# Designing a nanobody against a YdhG-like protein

The target is a YdhG-like domain-containing protein from Cytophagales.

Target sequence, possibly one domain of the protein: MKATPNQKSDHVTSLLADNLEKSLYIKAEEIRQWLLDTPGISEAVKYKIPFYDFHGPLIYFNPQKDHLIIGFTKGTRIEDPFGLLIGDQKQIRHFMLDDIVDFRETLPFYIDEAIRINKILKK

Starting nanobody, numbered sequentially rather than by an antibody scheme: DVQLQESGGGLVQAGGSLRLSCAASGSISSATAVGWWRQAPGKEREFVARIGSSGDTRLADSVKGRFTISIDSAENTLALQMNRLKPEDTAVYYCFAVKKKLYWGQGTQVTVSS

Here is the predicted structure of the unmutated complex.
Amino acid sequence: MKATPNQKSDHVTSLLADNLEKSLYIKAEEIRQWLLDTPGISEAVKYKIPFYDFHGPLIYFNPQKDHLIIGFTKGTRIEDPFGLLIGDQKQIRHFMLDDIVDFRETLPFYIDEAIRINKILKK
Amino acid sequence: DVQLQESGGGLVQAGGSLRLSCAASGSISSATAVGWWRQAPGKEREFVARIGSSGDTRLADSVKGRFTISIDSAENTLALQMNRLKPEDTAVYYCFAVKKKLYWGQGTQVTVSS
């Protein structure tokens, strides 16, 4: 299935609805809308999880039993001003979405930085 | 809930130094991160420095080599040592802590005159 910019994928919707408990699904849909508000961004299911592309790989959602992982494909390039990115991979870092951290006050910064980095690397 | 209160701001000449302090009502040594952001008039808040739970520090490029961030666990305070201050450092400086929530202080004004 070809990805259409700024269009919601029914496959992504079903995957999130089927794999996340209700409160996490609501948060995931809010974050999904933030991403889709970016002109030129696209979403598709790859490796059985939602991926977002904007001038190359940007972000993915990895739903887990009791939490949602937001993967930043170029996470090592983000300054991480709140100390909320975890992992020891070469480029990827993770943001753990859960009820105890104010994601609405923090996650948009990380998303904006990821977008900025992909714009720069596009050249 | 954690309450944060900044102190140590003021007027200083370019090239001078100031030390900001942030007192916390709860233990900051158990926080995921503690640090500083600043906001100059008419601009967005910008990151300055933070310490993570493992003691790792990060500073914005614009302040590296001039600012130092530290925690005094005995006093439960966060400090920002600011050396070789420039007029561009003029801003309200906000302390923050991340635990179960993101907490902000009320801010302290730093003014650097040329």

All structures here are computed, so every effect on binding is a prediction rather than a measurement.

## CDR2 and the target loop around D80

Problem 1. The binder mutation is R to S at position 50, in CDR2. R50 forms a salt bridge with target D80, hydrogen bonds to its backbone, and rests against target P81 and G83. Does the variant retain, exceed or fall short of the starting design's predicted binding?

Solution. It falls short, and its placement on the target is uncertain. Serine is short and uncharged, so it probably cannot replace arginine's hold on D80. The starting design remains the best design so far.

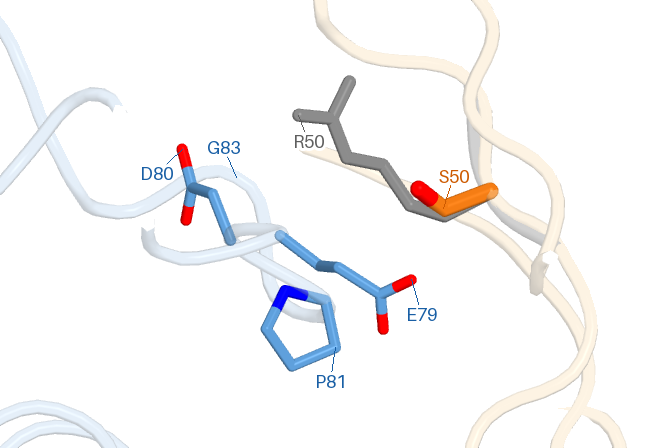
R to S at position 50, overlaid on the earlier pose near target D80, P81 and G83, with the old side chain gray, the new one orange and target residues blue. The close-ups each come from a single predicted structure, whose polar contacts are dashed; only those that persist from model to model count as bonds in the text.

Problem 2. This step combines T to S at position 32, R to K at position 50 and F to P at position 96. T32 in CDR1 grazes target G83 and L84, R50 holds target D80, and F96 in CDR3 lies against target F82. Is the binder predicted to bind better?

Solution. No, far worse, with no dependable pose. Lysine keeps the charge but has fewer hydrogen-bond donors than arginine, while proline removes an aromatic ring and constrains the backbone. Either could matter, but the mutations cannot be judged separately.

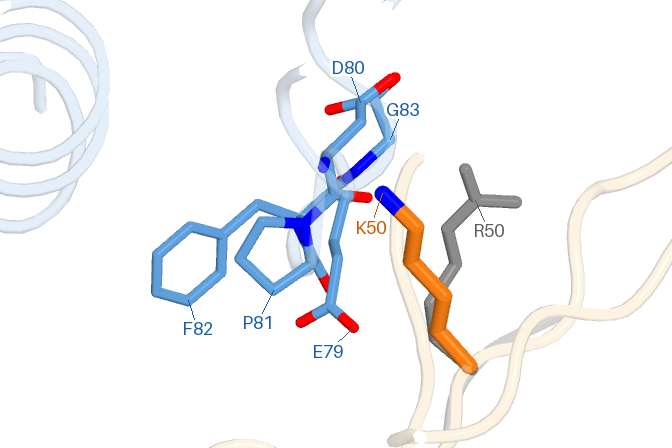
R to K at position 50, overlaid on the earlier pose beside target D80, P81 and G83.

Problem 3. Binder R58, in CDR2, only brushes target E79. Is predicted binding gained or reduced with R to Y at position 58?

Solution. Neither; it is about the same. Y58 makes no lasting contact with the target, and the arginine apparently contributes little in this design. R58 stays.

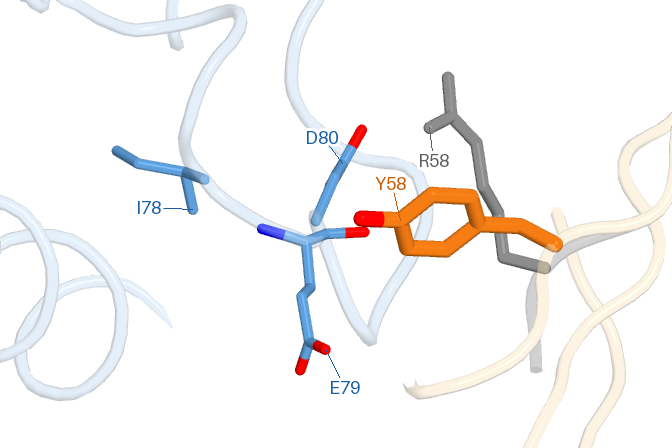
R to Y at position 58, with target I78, E79 and D80.

Problem 4. The binder takes T to I at position 32, R to Q at position 50 and F to D at position 96. The old residues respectively skim target G83 and L84, pair with D80, and press on F82. Is the predicted binding of the best design so far retained, exceeded or missed?

Solution. It is missed by a wide margin, and no reliable pose emerges. Glutamine cannot form a salt bridge, and aspartate puts a charge beside a nonpolar ring. Both are plausible costs, though this step isolates none of the mutations.

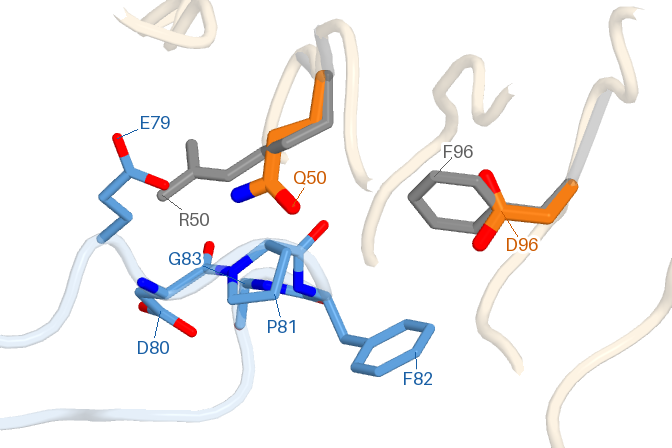
R to Q at position 50 and F to D at position 96, overlaid on the earlier pose by target D80, P81 and F82.

## The surface around target P81 and F82

Problem 5. Binder L102, in CDR3, sits against target F82 and E105. Does L to N at position 102 improve predicted binding?

Solution. No, it is far worse, and the model cannot settle on a pose. Asparagine is near leucine in size but polar, which suggests that F82 needs a nonpolar neighbour here. L102 stays.

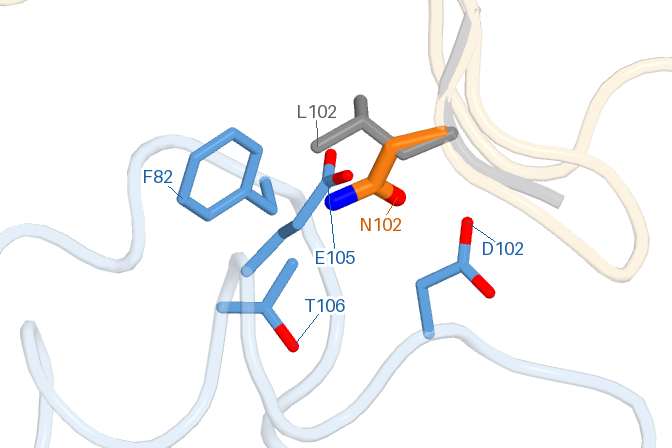
L to N at position 102, overlaid on the earlier pose near target F82 and E105.

Problem 6. Binder R50 bonds to target D80 and lies along P81 and G83. Is predicted binding gained or reduced with R to G at position 50?

Solution. Greatly reduced, leaving the pose in doubt. Like serine, glycine cannot supply the salt bridge. It also removes the side chain entirely and may loosen the backbone, which could explain the larger drop. R50 stays.

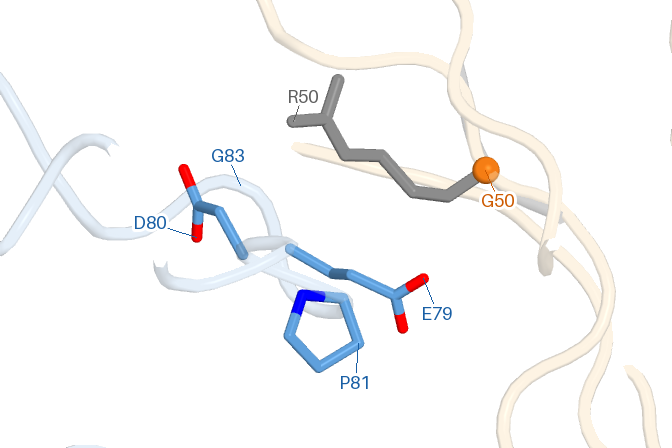
R to G at position 50, overlaid on the earlier pose near target D80, P81 and G83.

Problem 7. The mutation is L to W at position 102, where the binder's leucine meets target F82 and E105. Does predicted binding match, exceed or fall short of the best design so far?

Solution. It falls far short, without a trustworthy pose. Tryptophan is largely nonpolar but much bulkier, so shape probably matters here as well as polarity.

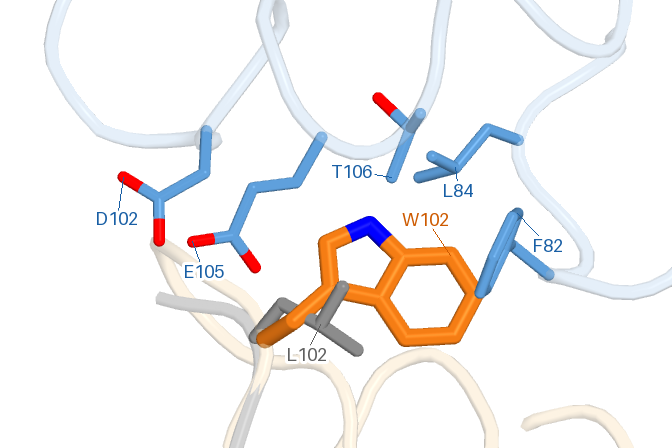
L to W at position 102, overlaid on the earlier pose among target F82, E105 and T106.

Problem 8. This step makes R to N at position 58, K to Y at position 101 and L to Y at position 102. Binder R58 brushes target E79, K101 grazes target I100 and D102, and L102 contacts target F82 and E105. Is better binding predicted?

Solution. No, it is far worse, and the placement is unresolved. A large ring at position 102 may be the trouble, as with tryptophan, but the other mutations could contribute.

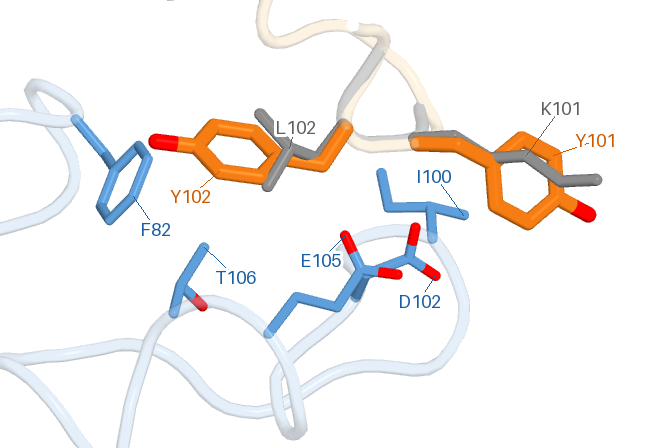
L to Y at position 102 and K to Y at position 101, overlaid on the earlier pose near target F82, I100, D102 and E105.

Problem 9. Binder L102 touches both the ring of target F82 and the acidic target E105. Is predicted binding gained or reduced with L to K at position 102?

Solution. Sharply reduced, with no firm pose. Lysine could in principle pair with E105, but that possibility does not seem to repay the loss of leucine's branched, nonpolar surface against F82.

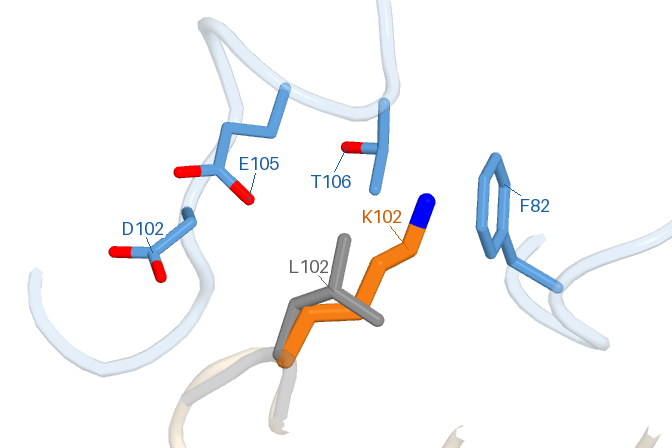
L to K at position 102, overlaid on the earlier pose near target F82 and E105.

Problem 10. Binder V98, in CDR3, also leans on target F82. With V to G at position 98, does predicted binding hold, exceed or fall short of the best design so far?

Solution. It falls short, and the pose is uncertain. Removing the side chain probably leaves a gap beside F82 and makes the loop more flexible. V98 stays.

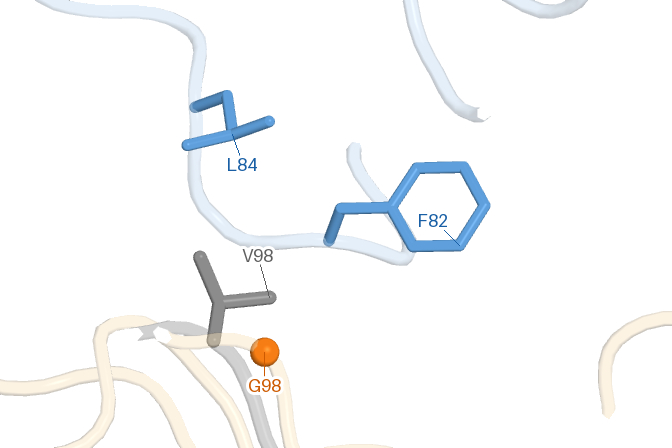
V to G at position 98, with target F82 and L84.

Problem 11. Does V to Q at position 98, replacing the same binder valine against target F82, give better predicted binding?

Solution. No, it is far worse, and no convincing pose is found. Since glycine costs less, a longer, polar side chain beside F82 may be more disruptive than an empty space.

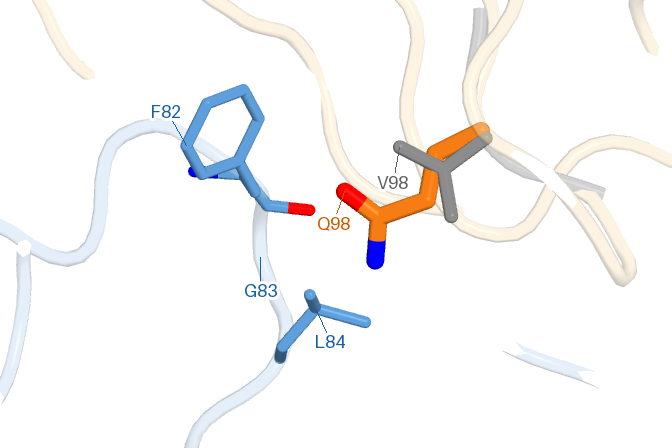
V to Q at position 98, overlaid on the earlier pose near target F82, G83 and L84.

Problem 12. The ring of binder F96 meets that of target F82. Is predicted binding gained or reduced with F to G at position 96?

Solution. Heavily reduced, and the binder has no clear placement. This lone mutation shows that position 96 matters, probably because its ring covers part of F82, though glycine may also unsettle the fold. F96 stays.

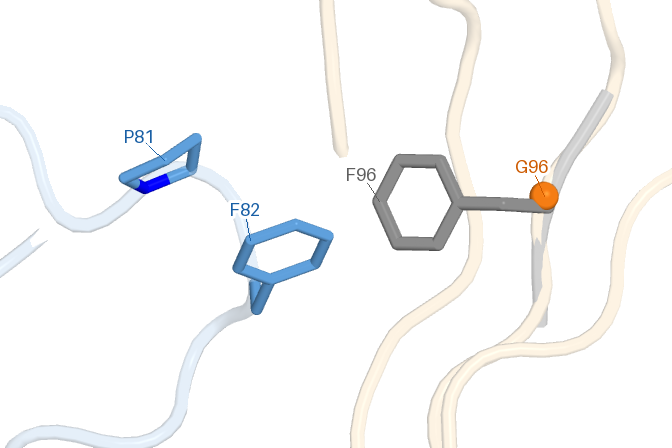
F to G at position 96, overlaid on the earlier pose near target P81 and F82.

Problem 13. This step joins T to A at position 32, F to P at position 96 and V to I at position 98. Binder T32 skims target G83 and L84, while F96 and V98 flank target F82. Does predicted binding equal, exceed or fall short of the best design so far?

Solution. It falls far short, with an unreliable pose. Losing F96 is a likely cause given step 12, so isoleucine at position 98 cannot be judged. The starting design is still the best design so far.

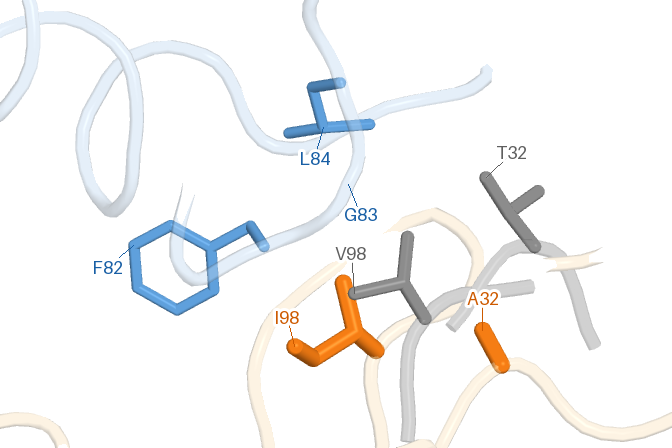
V to I at position 98 and T to A at position 32, overlaid on the earlier pose near target F82, G83 and L84.

## The CDR loops and the rim of the site

Problem 14. The mutations are A to S at position 33, K to T at position 100 and K to R at position 101. Binder A33, in CDR1, grazes target F82 and G83. Binder K100 rests on target I100 and shares a backbone hydrogen bond with target V101, while binder K101 brushes target I100 and D102. Is better binding predicted?

Solution. Yes, it goes up, and all three mutations carry forward. Binder S33 hydrogen bonds to the backbone of target F82. T100 keeps the contact with target I100, but its backbone bond now goes to target D102. R101 lies against D102 and forms a salt bridge with target E105. Binder R50 also trades its contact with P81 for one with F82. The added polar bonds plausibly explain the gain, although no single mutation can take the credit.

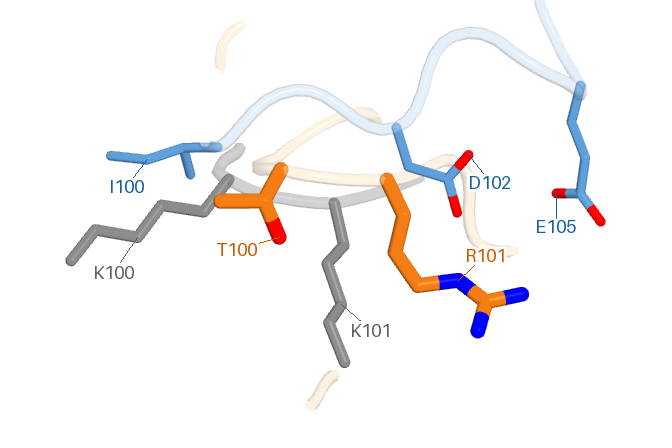
K to T at position 100 and K to R at position 101, with target I100, D102 and E105.

Problem 15. Binder L102 now touches target T106 as well as F82 and E105. Is predicted binding gained or reduced with L to R at position 102?

Solution. Greatly reduced, with no secure pose. As with lysine, a long, charged side chain seems ill suited beside F82, despite the acid nearby. L102 stays.

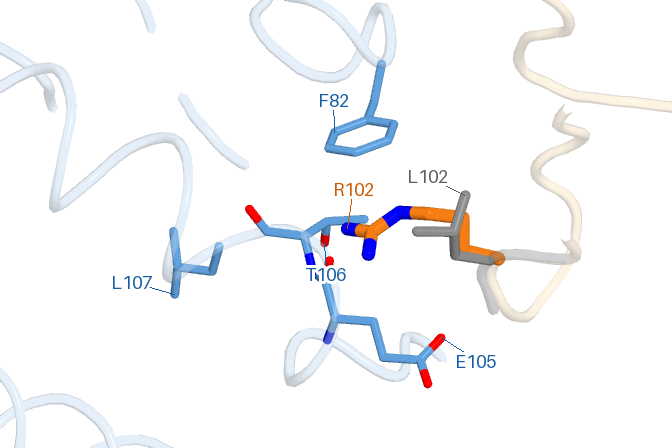
L to R at position 102, overlaid on the earlier pose near target F82, E105 and T106.

Problem 16. Binder G52, in CDR2, has no consistent contact with the target. With G to I at position 52, does predicted binding retain its level, exceed it or fall short?

Solution. It exceeds the best design so far, and the mutation is kept. I52 settles against target G83, while binder R50 gives up its contacts with F82 and G83. Target G83 has no side chain, so isoleucine probably finds room to cover exposed backbone.

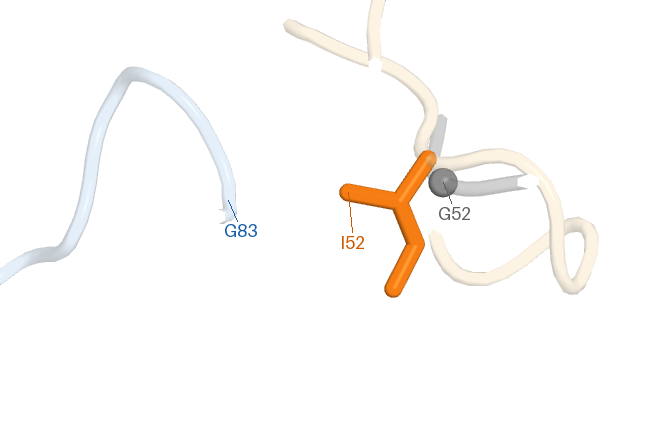
G to I at position 52, with target G83.

Problem 17. Binder T32 makes only glancing contact with target G83 and L84. Does T to I at position 32 improve predicted binding?

Solution. Yes, it goes up, and this becomes the best design so far. I32 reaches target V101, probably adding useful nonpolar contact, and binder R50 touches G83 again. The same mutation appears in step 4, where its companions likely mask any benefit.

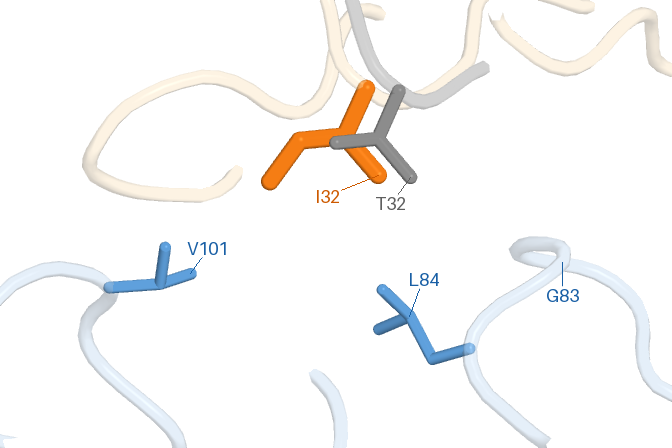
T to I at position 32, with target G83, L84 and V101.

Problem 18. This step makes R to Y at position 50, V to W at position 98 and R to K at position 101. Binder R50 bonds to target D80 and touches P81 and G83, V98 meets target F82, and R101 pairs with target E105. Is predicted binding gained or reduced?

Solution. Severely reduced, and the pose is undetermined. Tyrosine cannot keep the D80 salt bridge, tryptophan may crowd F82, and lysine may pair differently with E105. Their shares cannot be separated, and none is kept.

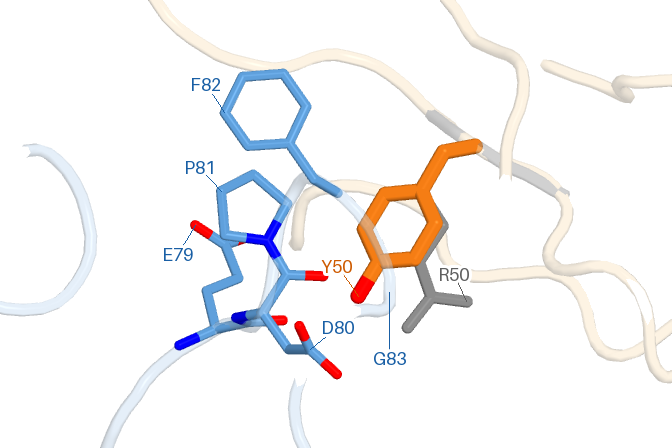
R to Y at position 50, overlaid on the earlier pose near target D80, P81 and G83.

## The whole interface

The best design overall comes from step 17 and carries the new residues I32, S33, I52, T100 and R101. Its modelled interface is confident, and its predicted binding is far better than the starting design's.

Final sequence: DVQLQESGGGLVQAGGSLRLSCAASGSISSAISVGWWRQAPGKEREFVARIISSGDTRLADSVKGRFTISIDSAENTLALQMNRLKPEDTAVYYCFAVKTRLYWGQGTQVTVSS

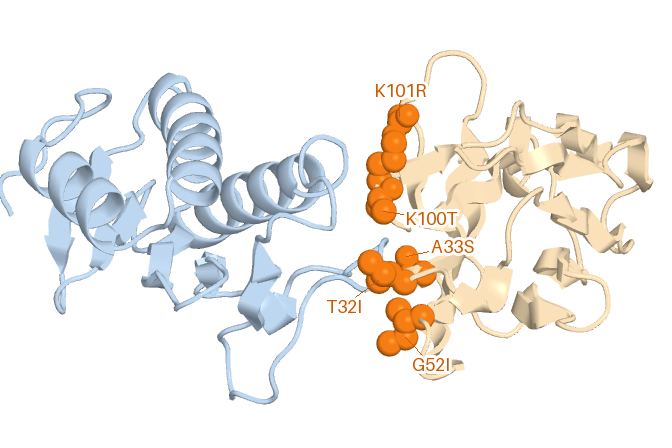
The final complex, with the target pale blue, the binder pale orange and the side chains that differ from the start as orange spheres.

The predictions favor a close-fitting nonpolar surround for target F82: on the binder, an aromatic F96, a compact V98 and a medium-sized, branched L102. Framework residues W37 and W104 also touch F82, with W37 and F47 covering P81, although none of these three is varied. Beside this core, the predictions favor arginine at binder position 50 to hold target D80 by both side chain and backbone.

At the rim, they favor isoleucine at binder position 52 against target G83 and at position 32 against target V101. Binder S33, T100 and R101 are favored as a group, bonding to the F82 backbone, the D102 backbone and the E105 side chain. Binder R58 ends up bonded to the backbone of target E79, though it tolerates tyrosine in the starting design.

The changes to avoid, by these predictions, are cutting back R50, stripping the side chain from F96 or V98, putting a polar residue at position 98, and placing a polar, charged or bulky one at position 102.